# Shaping a nanobody against a CobQ/CobB/MinD/ParA domain protein

The target is a CobQ/CobB/MinD/ParA nucleotide binding domain-containing protein from Gammaproteobacteria.

Target sequence: MRRIVVMNTKGGCGKTTIATNLASYYARQGHVTALFDYDAQHSSSHWLKLRNGNAAPIHGVTAYERTPLTMTRSWQLRVPPETDRIVVDTPASIDRQDFLDHVRQVDAILIPVLPSPIDTSAAADFVRDLFLIGKVRGDRVQVGIISNRVRANTRAFQALTRFLGSLDIPVVAQLRDSQGYVHATDQGCGIHELNDSRAARERHHWRRVYRWLEEGRSGLSPTPRPL

Starting nanobody: EVQLVESGGGLVQPGGSLTLSCAASGSISGIFFTAWYRQAPGKKRELVAGIFSDGITIYMDSVKGRFTISRDNAKNSVYLQMNSLRAEDTAVYYCAAIEISRGSNGLPADYWGQGTLVTVSS

The site is a helical surface where the target's hydrophobic F131, L132 and F163 lie among the charged D125, R128 and R162. Numbering is sequential along each chain and follows no antibody scheme. All structures and outcomes here are computed, and none has been measured.

Each mutant is made from the best design so far and compared with it. Every replacement is in the binder.

## 1. R102→H / D110→R

In CDR3, R102 forms a salt bridge with target D125 while sitting near target R128, and D110 pairs with target R162. The mutant comes out behind in the prediction, and no reliable pose emerges. A likely cause is the loss of charge pairing, with R110 bringing a positive charge toward another arginine.

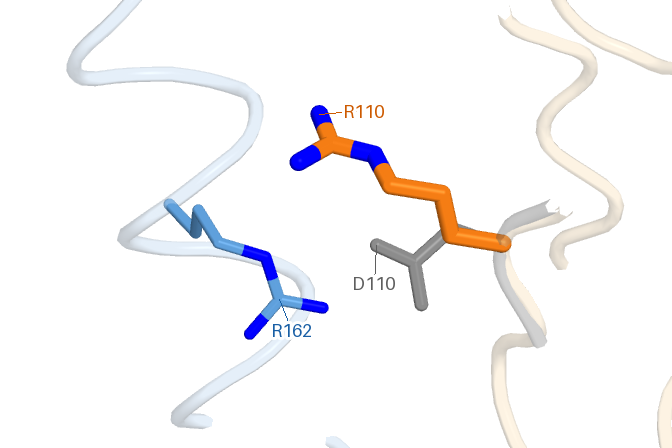
D110→R is overlaid on the earlier pose beside target R162, with the old side chain gray, the new one orange and the target blue. Here and below, any dashes link polar atoms that lie close in one sampled model; only those that persist from model to model count as bonds in the text.

## 2. F33→R / F52→L / D54→L / I58→R

F33 in CDR1 rests against target F163. In CDR2, F52 touches target R128 and F163, D54 pairs with R128, and I58 meets target F131. The prediction puts this mutant far behind and cannot place it with confidence. Adding charges to hydrophobic contacts while removing a salt bridge probably harms both kinds of interaction.

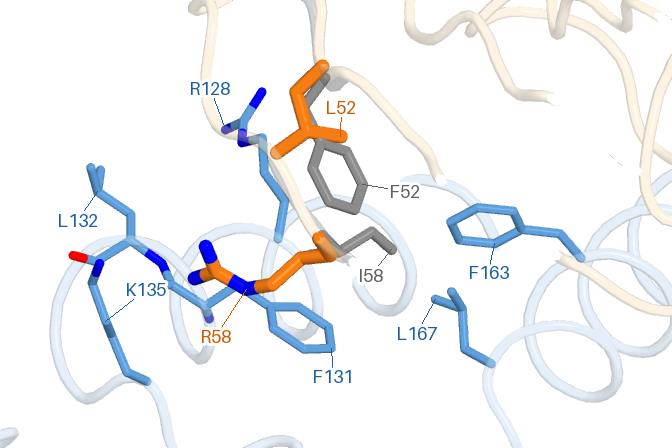
F52→L and I58→R are overlaid on the earlier pose near target R128, F131, L132 and F163.

## 3. F32→W / I58→L

F32 in CDR1 lies against target A124, R128 and F163, while I58 touches target F131. This mutant comes out ahead in the prediction, and both replacements are carried forward.

W32 keeps contact with A124 and F163 and adds a hydrogen bond to target D125, whereas L58 only grazes target L167. The pose shifts, so that binder D61 leaves the like-charged target D139 and binder P108 leaves target A156. Tryptophan may help because it combines a broad ring with a hydrogen bond donor, although neither replacement is tested alone.

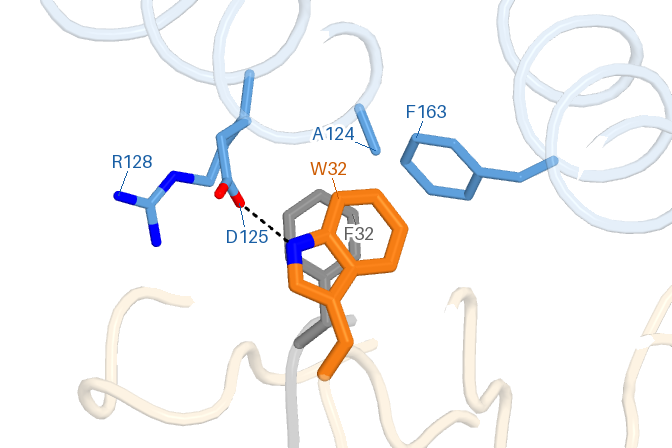
F32→W is shown with target A124, D125, R128 and F163.

## 4. I56→P / S104→R

I56 in CDR2 leans on target L132, and S104 in CDR3 brushes target R155. The pair falls far behind in the prediction, leaving the pose uncertain. Proline may distort the CDR2 backbone, and the new arginine may be repelled by R155.

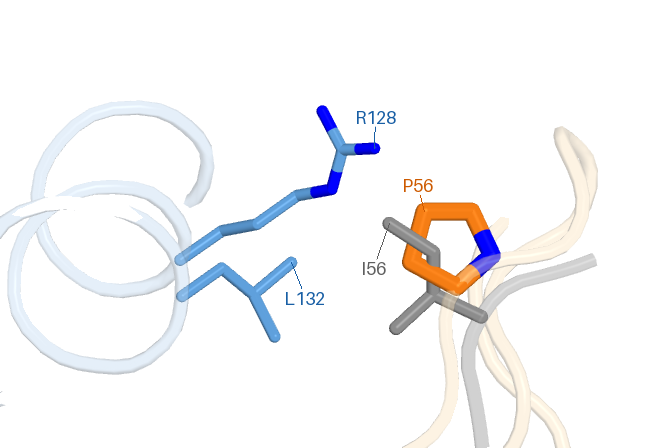
I56→P is shown with target R128 and L132.

## 5. D54→E / S104→K / N105→L / G106→S

D54 pairs with target R128 and S104 skims target R155, while N105 and G106 have no lasting target contact. In the prediction, this mutant comes out behind.

The pose shifts, but E54 keeps the salt bridge. K104 finds no steady partner, and L105 and S106 only graze target P117 and R155, respectively. These contacts do not clearly explain the setback.

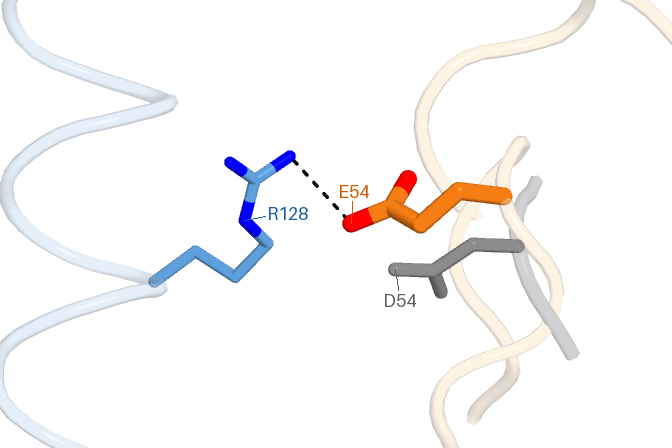
D54→E is shown with target R128.

## 6. D54→Y / L58→P / I98→V / G103→M

D54 supplies the bridge to target R128, and L58 lightly touches target L167. In CDR3, I98 sits against target F163, and G103 skims target R155 and A156. The combination lands far behind in the prediction, without a trustworthy pose. The missing acid, a proline in CDR2 or reduced packing on F163 could each contribute.

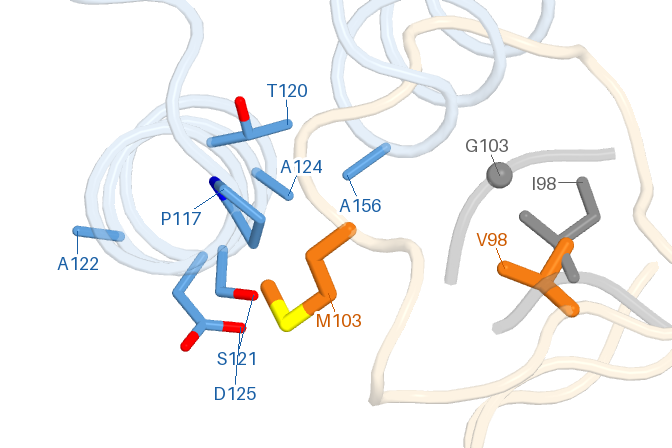
G103→M and I98→V are overlaid on the earlier pose, with target residues including P117, S121, A124 and A156.

## 7. F52→I / I56→F / G103→E / P108→Y

F52 contacts target R128 and F163, and I56 contacts target L132. G103 just reaches target R155 and A156, while P108 has no steady partner. This mutant comes out far behind in the prediction, and its placement is unresolved. Isoleucine may be a poor substitute for a flat ring beside R128 and F163, but the added bulk elsewhere could matter as much.

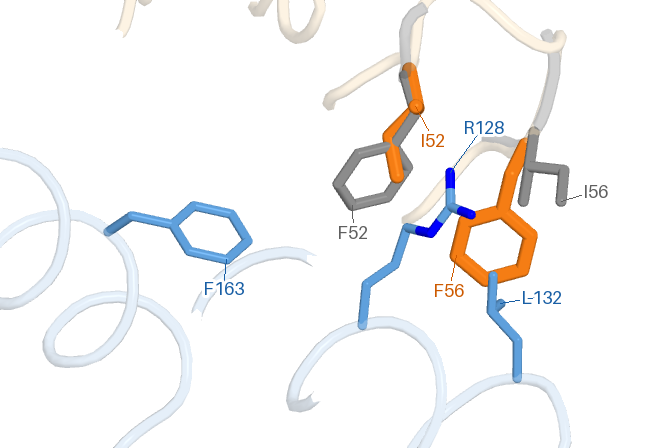
F52→I and I56→F are overlaid on the earlier pose beside target R128, L132 and F163.

## 8. F33→W / F52→D / I100→L / G106→Y

F33 and F52 both meet target F163, and F52 also meets target R128. I100 in CDR3 nestles against target T120, S121, A124 and L160, while G106 makes no stable contact. The prediction leaves the mutant far behind, with no dependable pose. Plausibly, aspartate is costly to bury beside F163, or tryptophan crowds position 33.

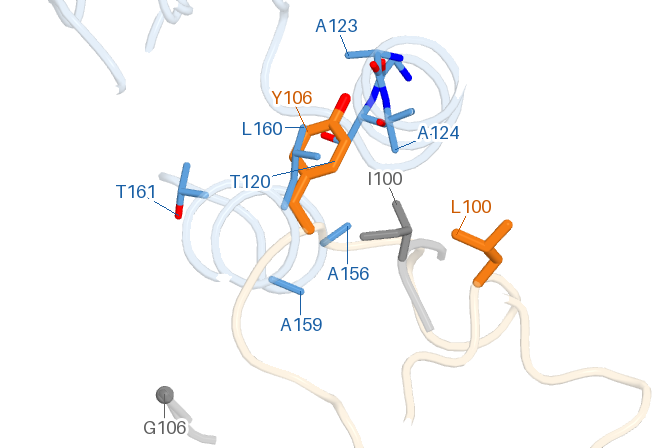
I100→L and G106→Y are overlaid on the earlier pose near target T120, A124, A156 and L160.

## 9. D54→S / I100→P / S104→D / L107→S

D54 bridges to target R128, and I100 contacts target T120, S121, A124 and L160. S104 brushes target R155, and L107 has no regular partner. The result is far behind in the prediction, and the binder cannot be placed reliably. Serine cannot preserve the salt bridge, and proline may bend CDR3 out of shape.

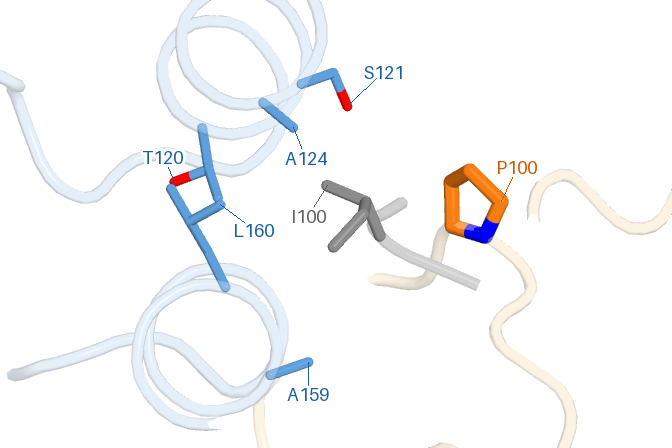
I100→P is overlaid on the earlier pose among target T120, S121, A124, A159 and L160.

## 10. S104→T / G106→V

S104 makes only glancing contact with target R155, and G106 has no persistent contact. This mutant comes out behind in the prediction.

Neither new side chain settles against the target. The pose shifts, and binder D61 gains a salt bridge with target R137, so the contacts offer little explanation. Branched side chains may restrict the shapes CDR3 can adopt.

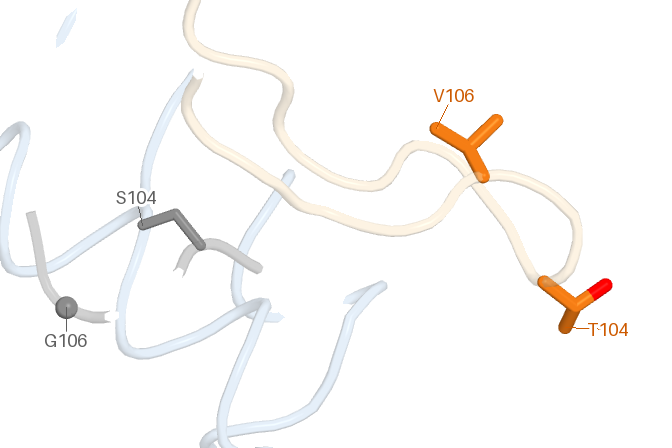
S104→T and G106→V are shown with the old binder laid onto the new pose and no target residue close enough to draw.

## 11. L58→G / G106→N

L58 grazes target L167, while G106 has no steady hold on the target. Together the replacements put the mutant far behind in the prediction, with its pose in doubt. So little lost contact hardly explains this. Glycine may loosen CDR2, or position 106 may need glycine's backbone freedom.

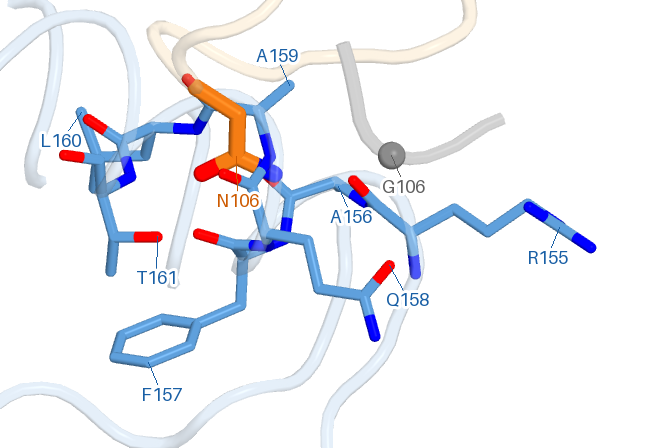
G106→N is overlaid on the earlier pose beside the target stretch from R155 to T161.

## 12. F33→L / I56→K / I100→L / P108→G

F33 touches target F163, I56 touches target L132, and I100 meets target T120, S121, A124 and L160. P108 lacks a steady contact. The mutant comes out ahead in the prediction and becomes the best design so far.

L33 still meets F163, and K56 still meets L132, probably through the hydrocarbon part of its side chain. L100 now rests on target A156, G108 skims target R155 and A156, and binder W32 gains contact with target L160. The group may let the loops settle more closely, but no single replacement can take the credit. I100→L also appears in mutant 8, which shows that a losing combination need not rule out its members.

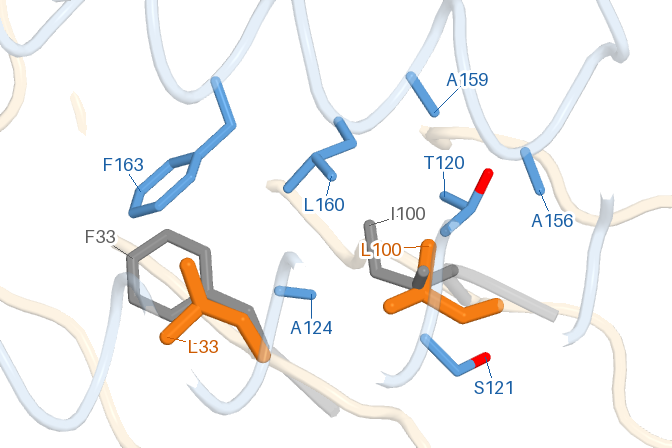
I100→L and F33→L are shown with target residues including S121, A124, A156, L160 and F163.

## 13. S101→G / L107→S

Both CDR3 residues touch the target only lightly, S101 at P117, S121 and A156, and L107 at R155 and A156. The prediction places this mutant ahead, so both replacements are kept.

Neither new residue makes steady target contact. Elsewhere, binder L47 gains packing against target S166, and binder K56 against target R128 despite their like charges. Binder F52 loses contact with target L132, and binder L100 with target A156. The benefit is probably indirect, perhaps because smaller residues let CDR3 relax.

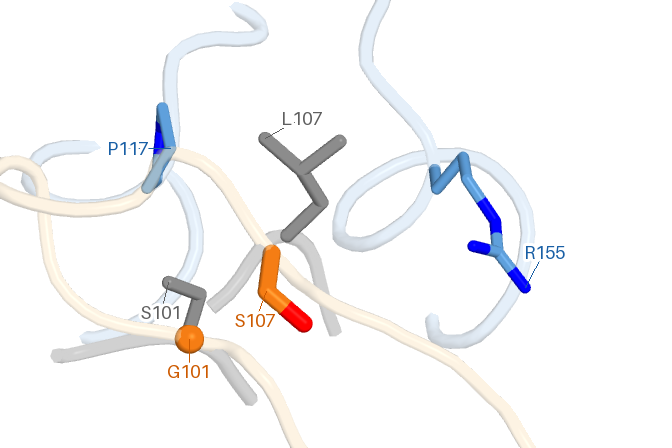
L107→S and S101→G are shown with target P117 and R155.

## 14. W32→I / L58→W

W32 lies against target A124, R128, L160 and F163 and hydrogen bonds to target D125. L58 by now fits among target F131, L132, K135, F163 and L167. This mutant comes out far behind in the prediction and has no convincing pose. Isoleucine lacks both the ring and the side-chain donor at position 32, and tryptophan may be too large at 58.

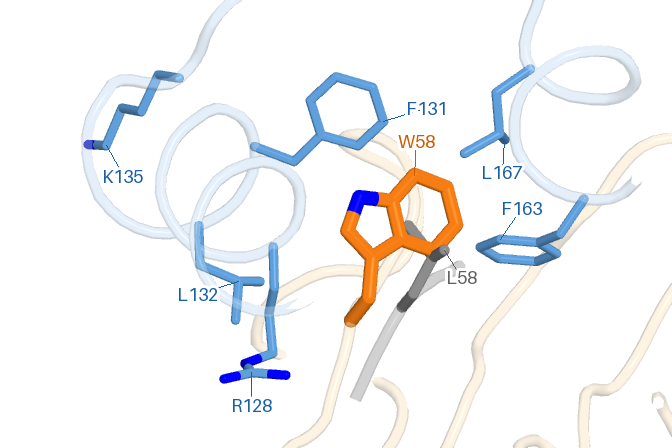
L58→W is shown with target R128, F131, L132, K135, F163 and L167.

## What this target wants from a binder

The best design overall is mutant 13, which comes out far ahead of the start in the prediction, with a confidently modelled interface. It carries F32→W / F33→L / I56→K / I58→L / I100→L / S101→G / L107→S / P108→G.

Final sequence: EVQLVESGGGLVQPGGSLTLSCAASGSISGIWLTAWYRQAPGKKRELVAGIFSDGKTLYMDSVKGRFTISRDNAKNSVYLQMNSLRAEDTAVYYCAAIELGRGSNGSGADYWGQGTLVTVSS

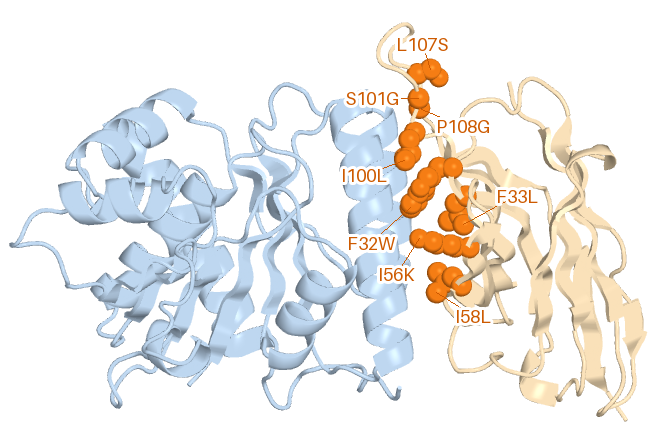
The final complex is shown with the target pale blue, the binder pale orange and the side chains that differ from the start as orange spheres.

The predictions favor a hydrophobic cluster around target F163, built from binder W32, L33, L47, F52, L58 and I98. They favor a ring that can donate a hydrogen bond at 32, an aromatic at 52, and medium-sized aliphatic side chains at 33, 58 and 100.

Around that cluster, they favor complementary charges: binder D54 with target R128, K56 with target D129, D61 with target K135, and D110 with target R162. Binder Y37 adds a hydrogen bond to target S166, and binder Y59 a backbone hydrogen bond to target K135.

In CDR3, the predictions favor small residues at 101, 107 and 108 and keeping the glycines at 103 and 106. They disfavor combinations that put proline at 56, 58 or 100, remove the acid at 54 or 110, or bring charge into the hydrophobic cluster. Because every mutant changes several residues, each preference at a single position remains an inference.